Student: The target is chorismate mutase.

Target sequence: MNTKVRGIRGAISVEENTKEAIWKATRQLLLAMVQANQVSTDDIASIFFAITKDLNQAFPARAARQLGWHHVPLLDVQEAAAPDLPRIIRVMMHVNTSKSQDEIVHVYLGEAIKLRPDLAESKQ

Starting minibinder: NNSSSSGKRKRKTVSLDADFDLEELIPILAYKIEDFARKNGIKNVDVKKAKKIAKKKIKKAPKKDGKIIVDVEIKVN

The two are predicted to dock like this:
């Protein structure tokens, strides 16, 4: 009924620094995010991809085109230089949806499960 | 109810990249089936059923010019 803009967070680890591995991991993450939130590609306003420096063989955004998402606005950015987890692709997806913020399912795959808010509690 | 199966049917042709392996193609097509159903007013989409349909369709589909062409049909209440 009332559509709103919501952010969906995602992250996935990549097994090796190759374009094939980067794109395959990114496709898996994107599909998981849209399936978990029942998002139509027509309702995706933007996707931002943040990639760690040790993944430099491809732009993850290409994976969205490989899925046929030709009209979705995409932007690749460099991940902040914090020495946290190696070979991570993080995604921020903005969607038009009627879901409330607590109904949004954020998706963490592979080693990136360590980045979940409930698992990444501050030790400080 | 068996009598409700006479509802309207909607069809869509989906083109898939034949370079992806079967393990990856199934979830891609399943998502497209789910999305097609939701766009036609089906609120409680059966994810397991979508995967089954996707698997059957991909195994039978012809490959031509690097593409797999699949026809998808759903019933709208």
């Amino acid at each position: 009924m009332n559509t709103k803009v919501r952010g969906i967070r995602g992250a996935i680890s990549v097994e090796e620094n190759t374009k094939e591995a980067i794109w395959k991991a990114t496709r898996q993450l994107l599909l998981a995010m849209v399936q978990a939130n029942q998002v139509s590609t027509d309702d995706i306003a933007s996707i931002f991809f943040a990639i760690t420096k040790d993944l430099n063989q491809a732009f993850p955004a290409r994976a969205a085109r490989q899925l046929g998402w030709h009209h979705v606005p995409l932007l690749d950015v460099q991940e902040a230089a914090a020495p946290d987890l190696p070979r991570i692709i993080r995604v921020m997806m903005h969607v038009n949806t009627s879901k409330s913020q607590d109904e949004i399912v954020h998706v963490y795959l592979g080693e990136a499960i360590k980045l979940r808010p409930d698992l990444a509690e501050s030790k400080q | 109810n068996n009598s409700s199966s006479s509802g309207k049917r909607k069809r869509k042709t989906v083109s898939l990249d034949a370079d992806f392996d079967l393990e990856e193609l199934i979830p891609i097509l399943a998502y497209k089936i789910e999305d097609f159903a939701r766009k036609n007013g089906i609120k409680n989409v059966d994810v397991k059923k979508a995967k089954k349909i996707a698997k059957k369709k991909i195994k039978k589909a012809p490959k031509k010019d690097g593409k797999i062409i699949v026809d998808v049909e759903i019933k709208v209440n």

All structures and binding effects discussed here come from computer prediction, and none from laboratory measurement. How does R38W fare in the binder?

Tutor: It ranks better and becomes the running best. R38, on the binder's first helix, rests against target Q38 alone, while tryptophan also covers V39 and S40. Its broad ring probably suits this loop. Binder E34 and D35 also gain hydrogen bonds, to target Q35 and T41 respectively.

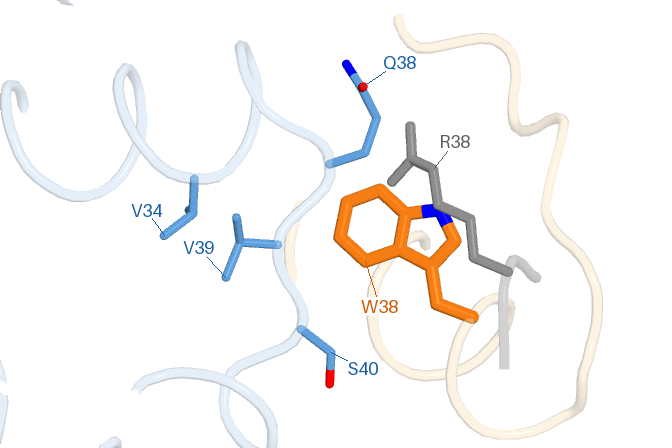
R38W beside target Q38, V39 and S40, with the old side chain gray, the new one orange and target residues blue. The close-ups each come from a single predicted structure, whose polar contacts are dashed; some don't hold up in repeat predictions, and the text doesn't count them.

Student: What about Y31Q, on the same helix?

Tutor: That candidate ranks worse and is dropped. Tyrosine lies against target L31, V34, Q35, T41 and W69, and hydrogen-bonds to the backbone of V39 and T41. Glutamine keeps only L31 and W69, hydrogen-bonding to the latter. In this setting it seems to leave the patch underfilled.

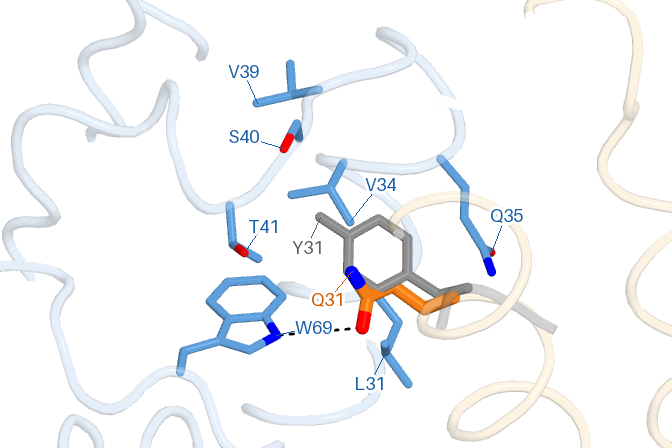
Y31Q among target L31, V34, T41 and W69.

Student: And E34F?

Tutor: It gives a better predicted binder, our new running best. A hydrogen bond to target Q35 is traded for packing against Q38 and V39. Binder W38 gives up those two residues and hydrogen-bonds to target D43, while binder D35 settles against T41. The gain could come from the ring, the rearrangement or the removal of a charge.

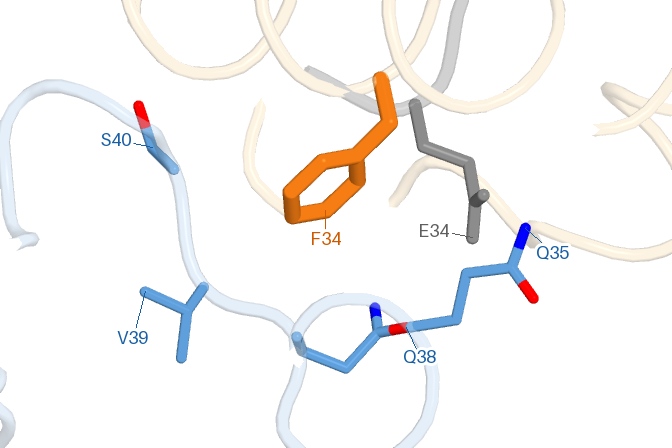
E34F with target Q35, Q38 and V39.

Student: What does P27A do?

Tutor: The ranking is about the same, so proline stays. Either residue only grazes target L31 and Q35, leaving little contact to gain or lose.

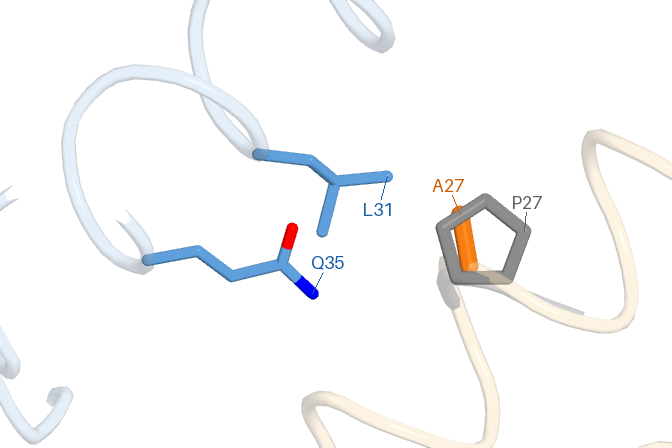
P27A near target L31 and Q35.

Student: How about E24Y?

Tutor: It ranks far worse and is discarded. E24, on the first helix, forms a salt bridge with target R27, which neutral tyrosine cannot do. The prediction finds no reliable placement for this candidate, so its contacts are unknown, but the lost charge pairing is a plausible cause.

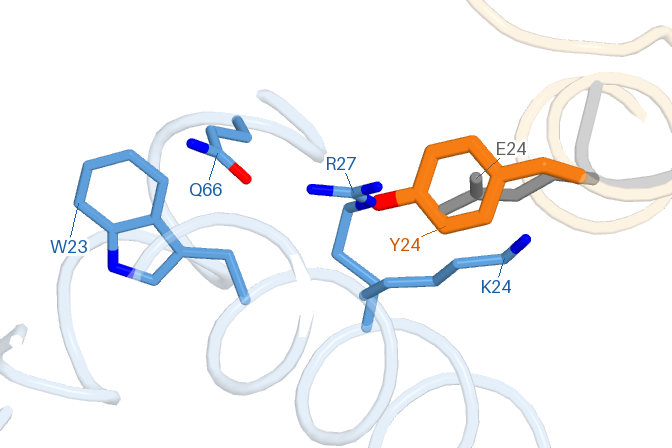
E24Y laid onto the earlier design's pose, near target K24 and R27.

Student: What happens with Y31L?

Tutor: This is a poorer predicted binder, so tyrosine remains. Leucine still meets target L31, V34, T41 and W69, but has no polar group to bond with the backbone of V39 and T41. Binder K39 also loses its salt bridge to target D42. Hydrophobic contact alone appears insufficient here.

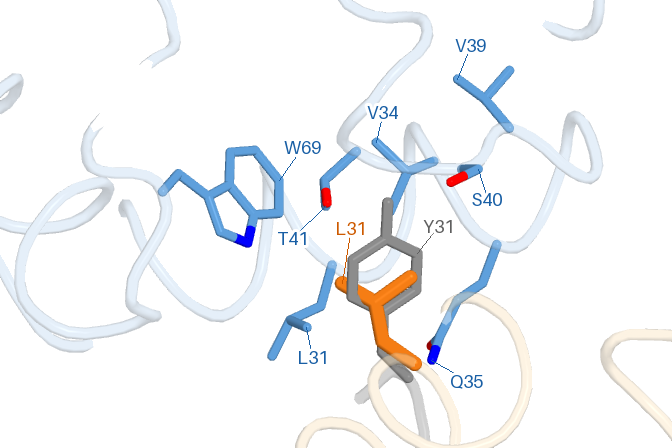
Y31L with target L31, V34, V39, T41 and W69.

Student: And F20T, in the loop before the first helix?

Tutor: It ranks worse and is set aside. Phenylalanine leans on target R27, whereas threonine makes no lasting contact. A small polar side chain probably cannot cover the arginine as a ring does.

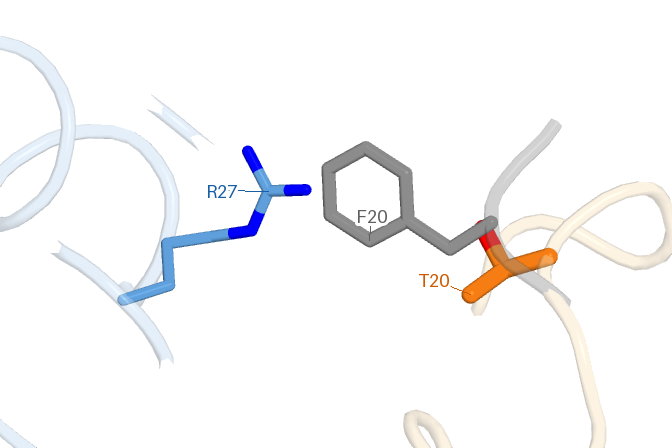
F20T beside target R27.

Student: What if Y31I and K39R come together?

Tutor: The pair ranks worse, and neither is kept. Isoleucine touches only target V34 and loses both of tyrosine's backbone hydrogen bonds. Arginine preserves lysine's salt bridge to target D42, though not its hydrogen bond to T41. The losses at binder position 31 look larger, but this candidate cannot separate the two edits.

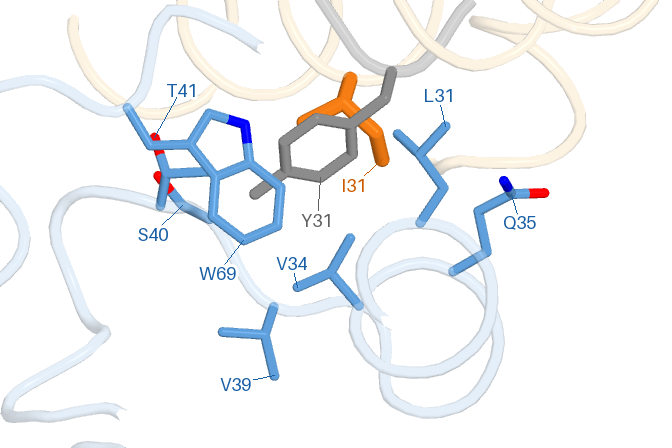
Y31I among target L31, V34, V39 and T41.

Student: Where does F20L land?

Tutor: Roughly level with the running best, which keeps F20. Leucine merely brushes target R27, so firm packing there seems dispensable. Its greater hydrophobic bulk may be why it is tolerated when threonine is not, though the contacts hardly distinguish them.

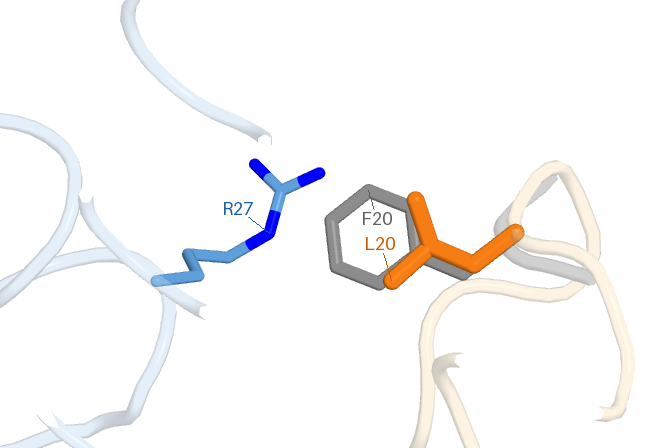
F20L next to target R27.

Student: And F34S?

Tutor: The rank is essentially unchanged, and F34 stays. Serine gives up the packing on target Q38 and V39 but hydrogen-bonds to Q35, while binder W38 returns to Q38 and V39. That suggests tryptophan can compensate, and that the earlier gain from E34F need not depend on the ring.

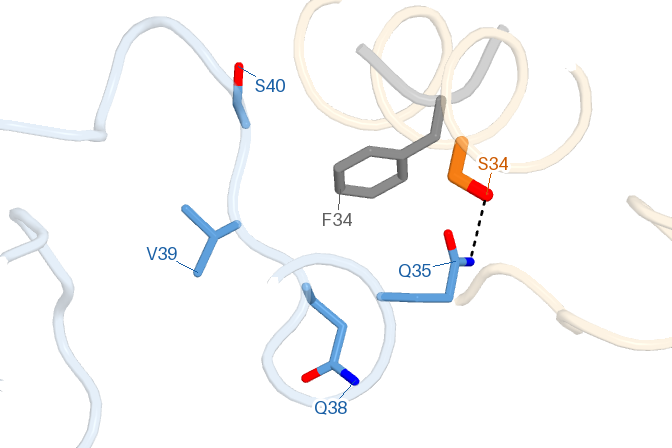
F34S with target Q35, Q38 and V39.

Student: How does E24D compare?

Tutor: It ranks about the same, so we retain glutamate. Aspartate is shorter but still forms the salt bridge with target R27. Charge seems to matter more than length here.

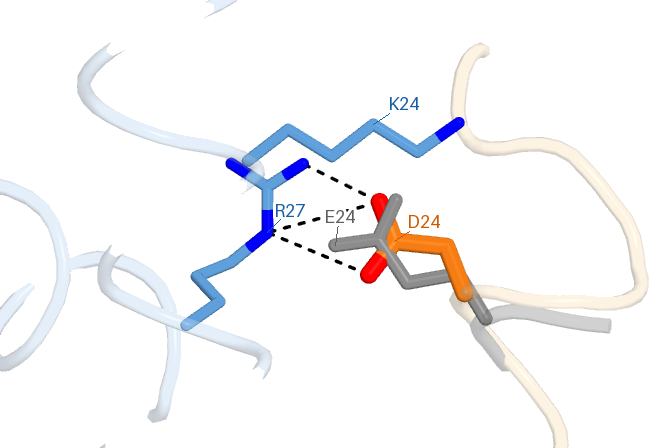
E24D near target K24 and R27.

Student: What comes of Y31W?

Tutor: A poorer predicted binder, which is not carried forward. Tryptophan keeps tyrosine's packing partners and adds target Q35, but of the two backbone hydrogen bonds only the one to V39 survives. Binder D35 also loses its packing and a hydrogen bond with target T41. The larger ring may disturb these polar contacts.

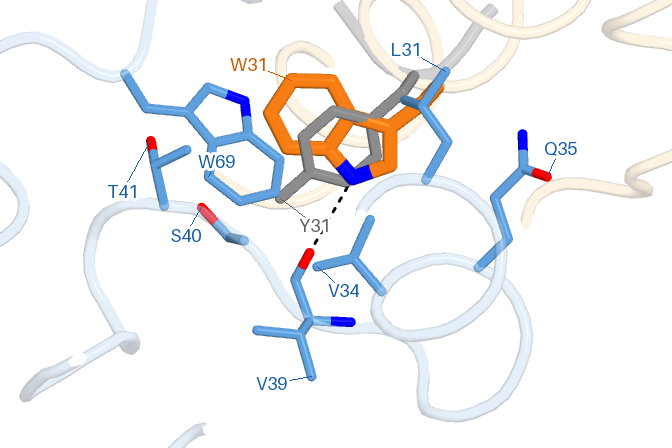
Y31W among target L31, V34, Q35, V39 and T41.

Student: And I28L with F34Y?

Tutor: Together they rank far worse, and both are dropped. Leucine, on the first helix, touches target L31 and L67 just as isoleucine does. Tyrosine keeps target Q38 and hydrogen-bonds to its backbone, but loses V39. These modest changes do not explain so large a fall, and neither edit can be singled out.

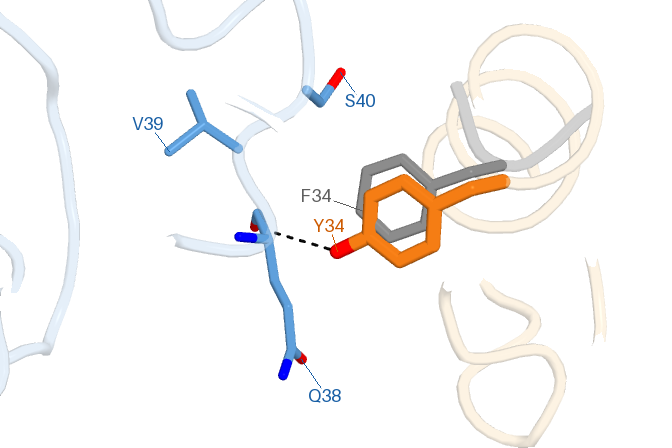
F34Y beside target Q38 and V39.

Student: What about F20Y with Y31Q?

Tutor: This candidate ranks better and takes over as the running best. Y20 rests on target R27 as phenylalanine did. Q31 loses tyrosine's contact with target W69 and its bond to the T41 backbone, but packs against L31, V34 and T41, retains the bond to the V39 backbone and adds one to Q35. Binder V47, on the second helix, gains packing and a backbone hydrogen bond with target Q38, while binder K39 lets go of T41 and D42.

Y31Q ranks worse in the earlier design, which has F20 and E34. Here glutamine sits differently, so its surroundings probably matter, but neither new edit can take the credit alone.

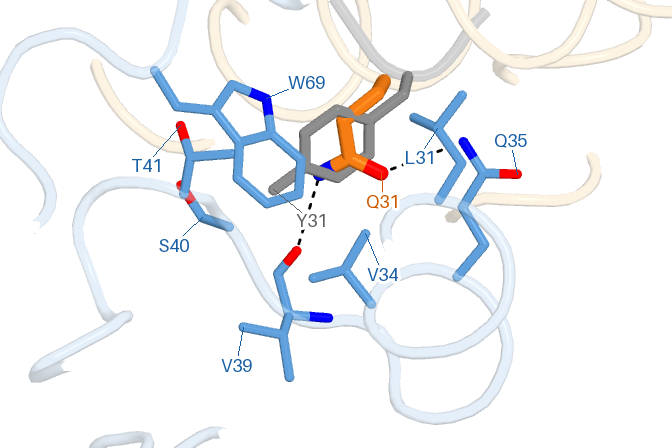
Y31Q with target L31, V34, Q35, V39 and T41.

Student: How does P27A do on this design?

Tutor: It makes no real difference to the rank, and proline stays. Binder position 27 now hydrogen-bonds to target Q35 through its backbone, which alanine does equally well. An added salt bridge from binder E24 to target K24 brings no clear benefit.

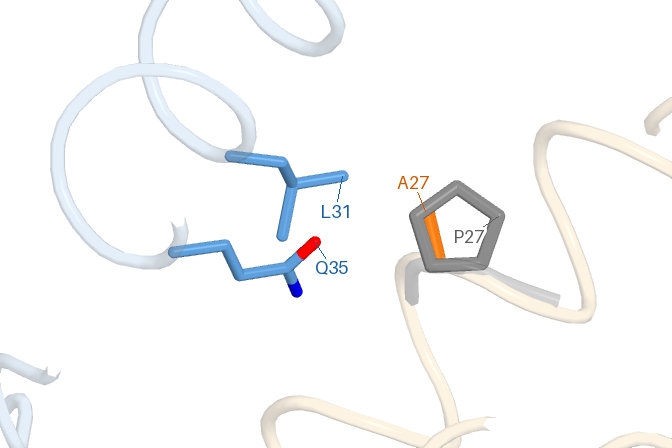
P27A beside target L31 and Q35.

Student: And E23K?

Tutor: It ranks about level and is not adopted. Neither side chain at this first-helix position holds a contact with the target, which probably explains why reversing the charge is tolerated.

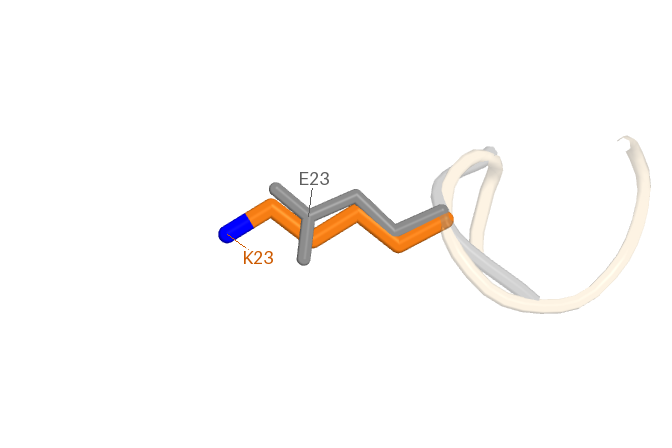
E23K, with no target residue close enough to be drawn.

Student: What does P27F change?

Tutor: The ranking stays much the same, as does the running best. The backbone bond to target Q35 persists, and binder E24 again picks up target K24. The ring finds no packing partner, so the side chain seems to matter little here.

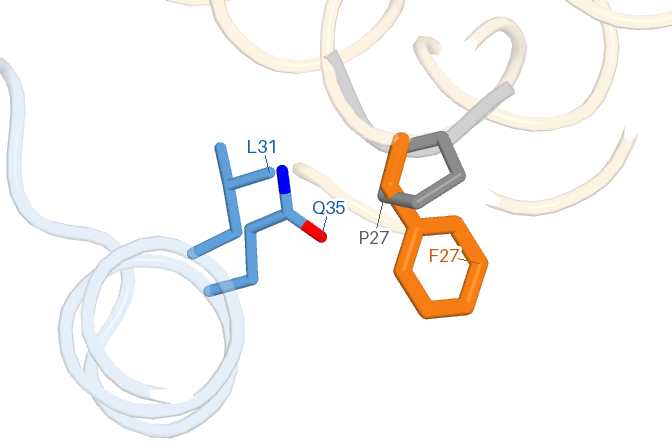
P27F near target L31 and Q35.

Student: And E24R?

Tutor: It is a poorer predicted binder, so glutamate stays. The salt bridge to target R27 gives way to a positive charge close to both K24 and R27. Binder Y20 loses its packing on R27, and binder D21 its salt bridge to K24. Repulsion probably loosens this end of the interface.

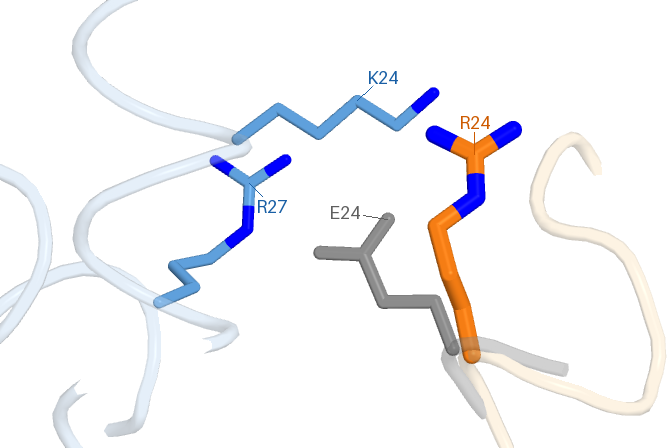
E24R facing target K24 and R27.

Student: Which design is best overall?

Tutor: The one carrying F20Y, Y31Q, E34F and R38W. It ranks far better than the start, and its interface is predicted with confidence.

Final sequence: NNSSSSGKRKRKTVSLDADYDLEELIPILAQKIFDFAWKNGIKNVDVKKAKKIAKKKIKKAPKKDGKIIVDVEIKVN

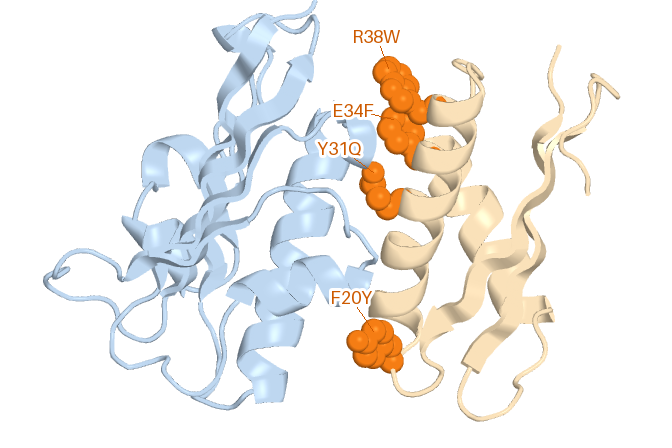
The whole final complex, with the target pale blue, the binder pale orange and side chains that differ from the start as orange spheres.

Student: So what does this target want from a binder?

Tutor: The predictions favor acidic side chains facing target K24 and R27: binder D21, and glutamate or aspartate at 24. Beside them, binder position 20 prefers a ring or leucine.

In the middle, binder I28 covers target L31 and L67. Binder position 31 does best when it combines packing on target L31, V34 and T41 with hydrogen bonds, using tyrosine or, in the final setting, glutamine.

Along the target loop from Q38 to S40, the predictions favor tryptophan at binder position 38 and phenylalanine at 34, although serine there does about as well in an earlier design. Binder D35 adds hydrogen bonds to target S40 and T41. Binder positions 23 and 27 tolerate the substitutions tried.

The choices to avoid in the binder are tyrosine or arginine at 24, threonine at 20, leucine or tryptophan at 31, and the pairs Y31I with K39R and I28L with F34Y.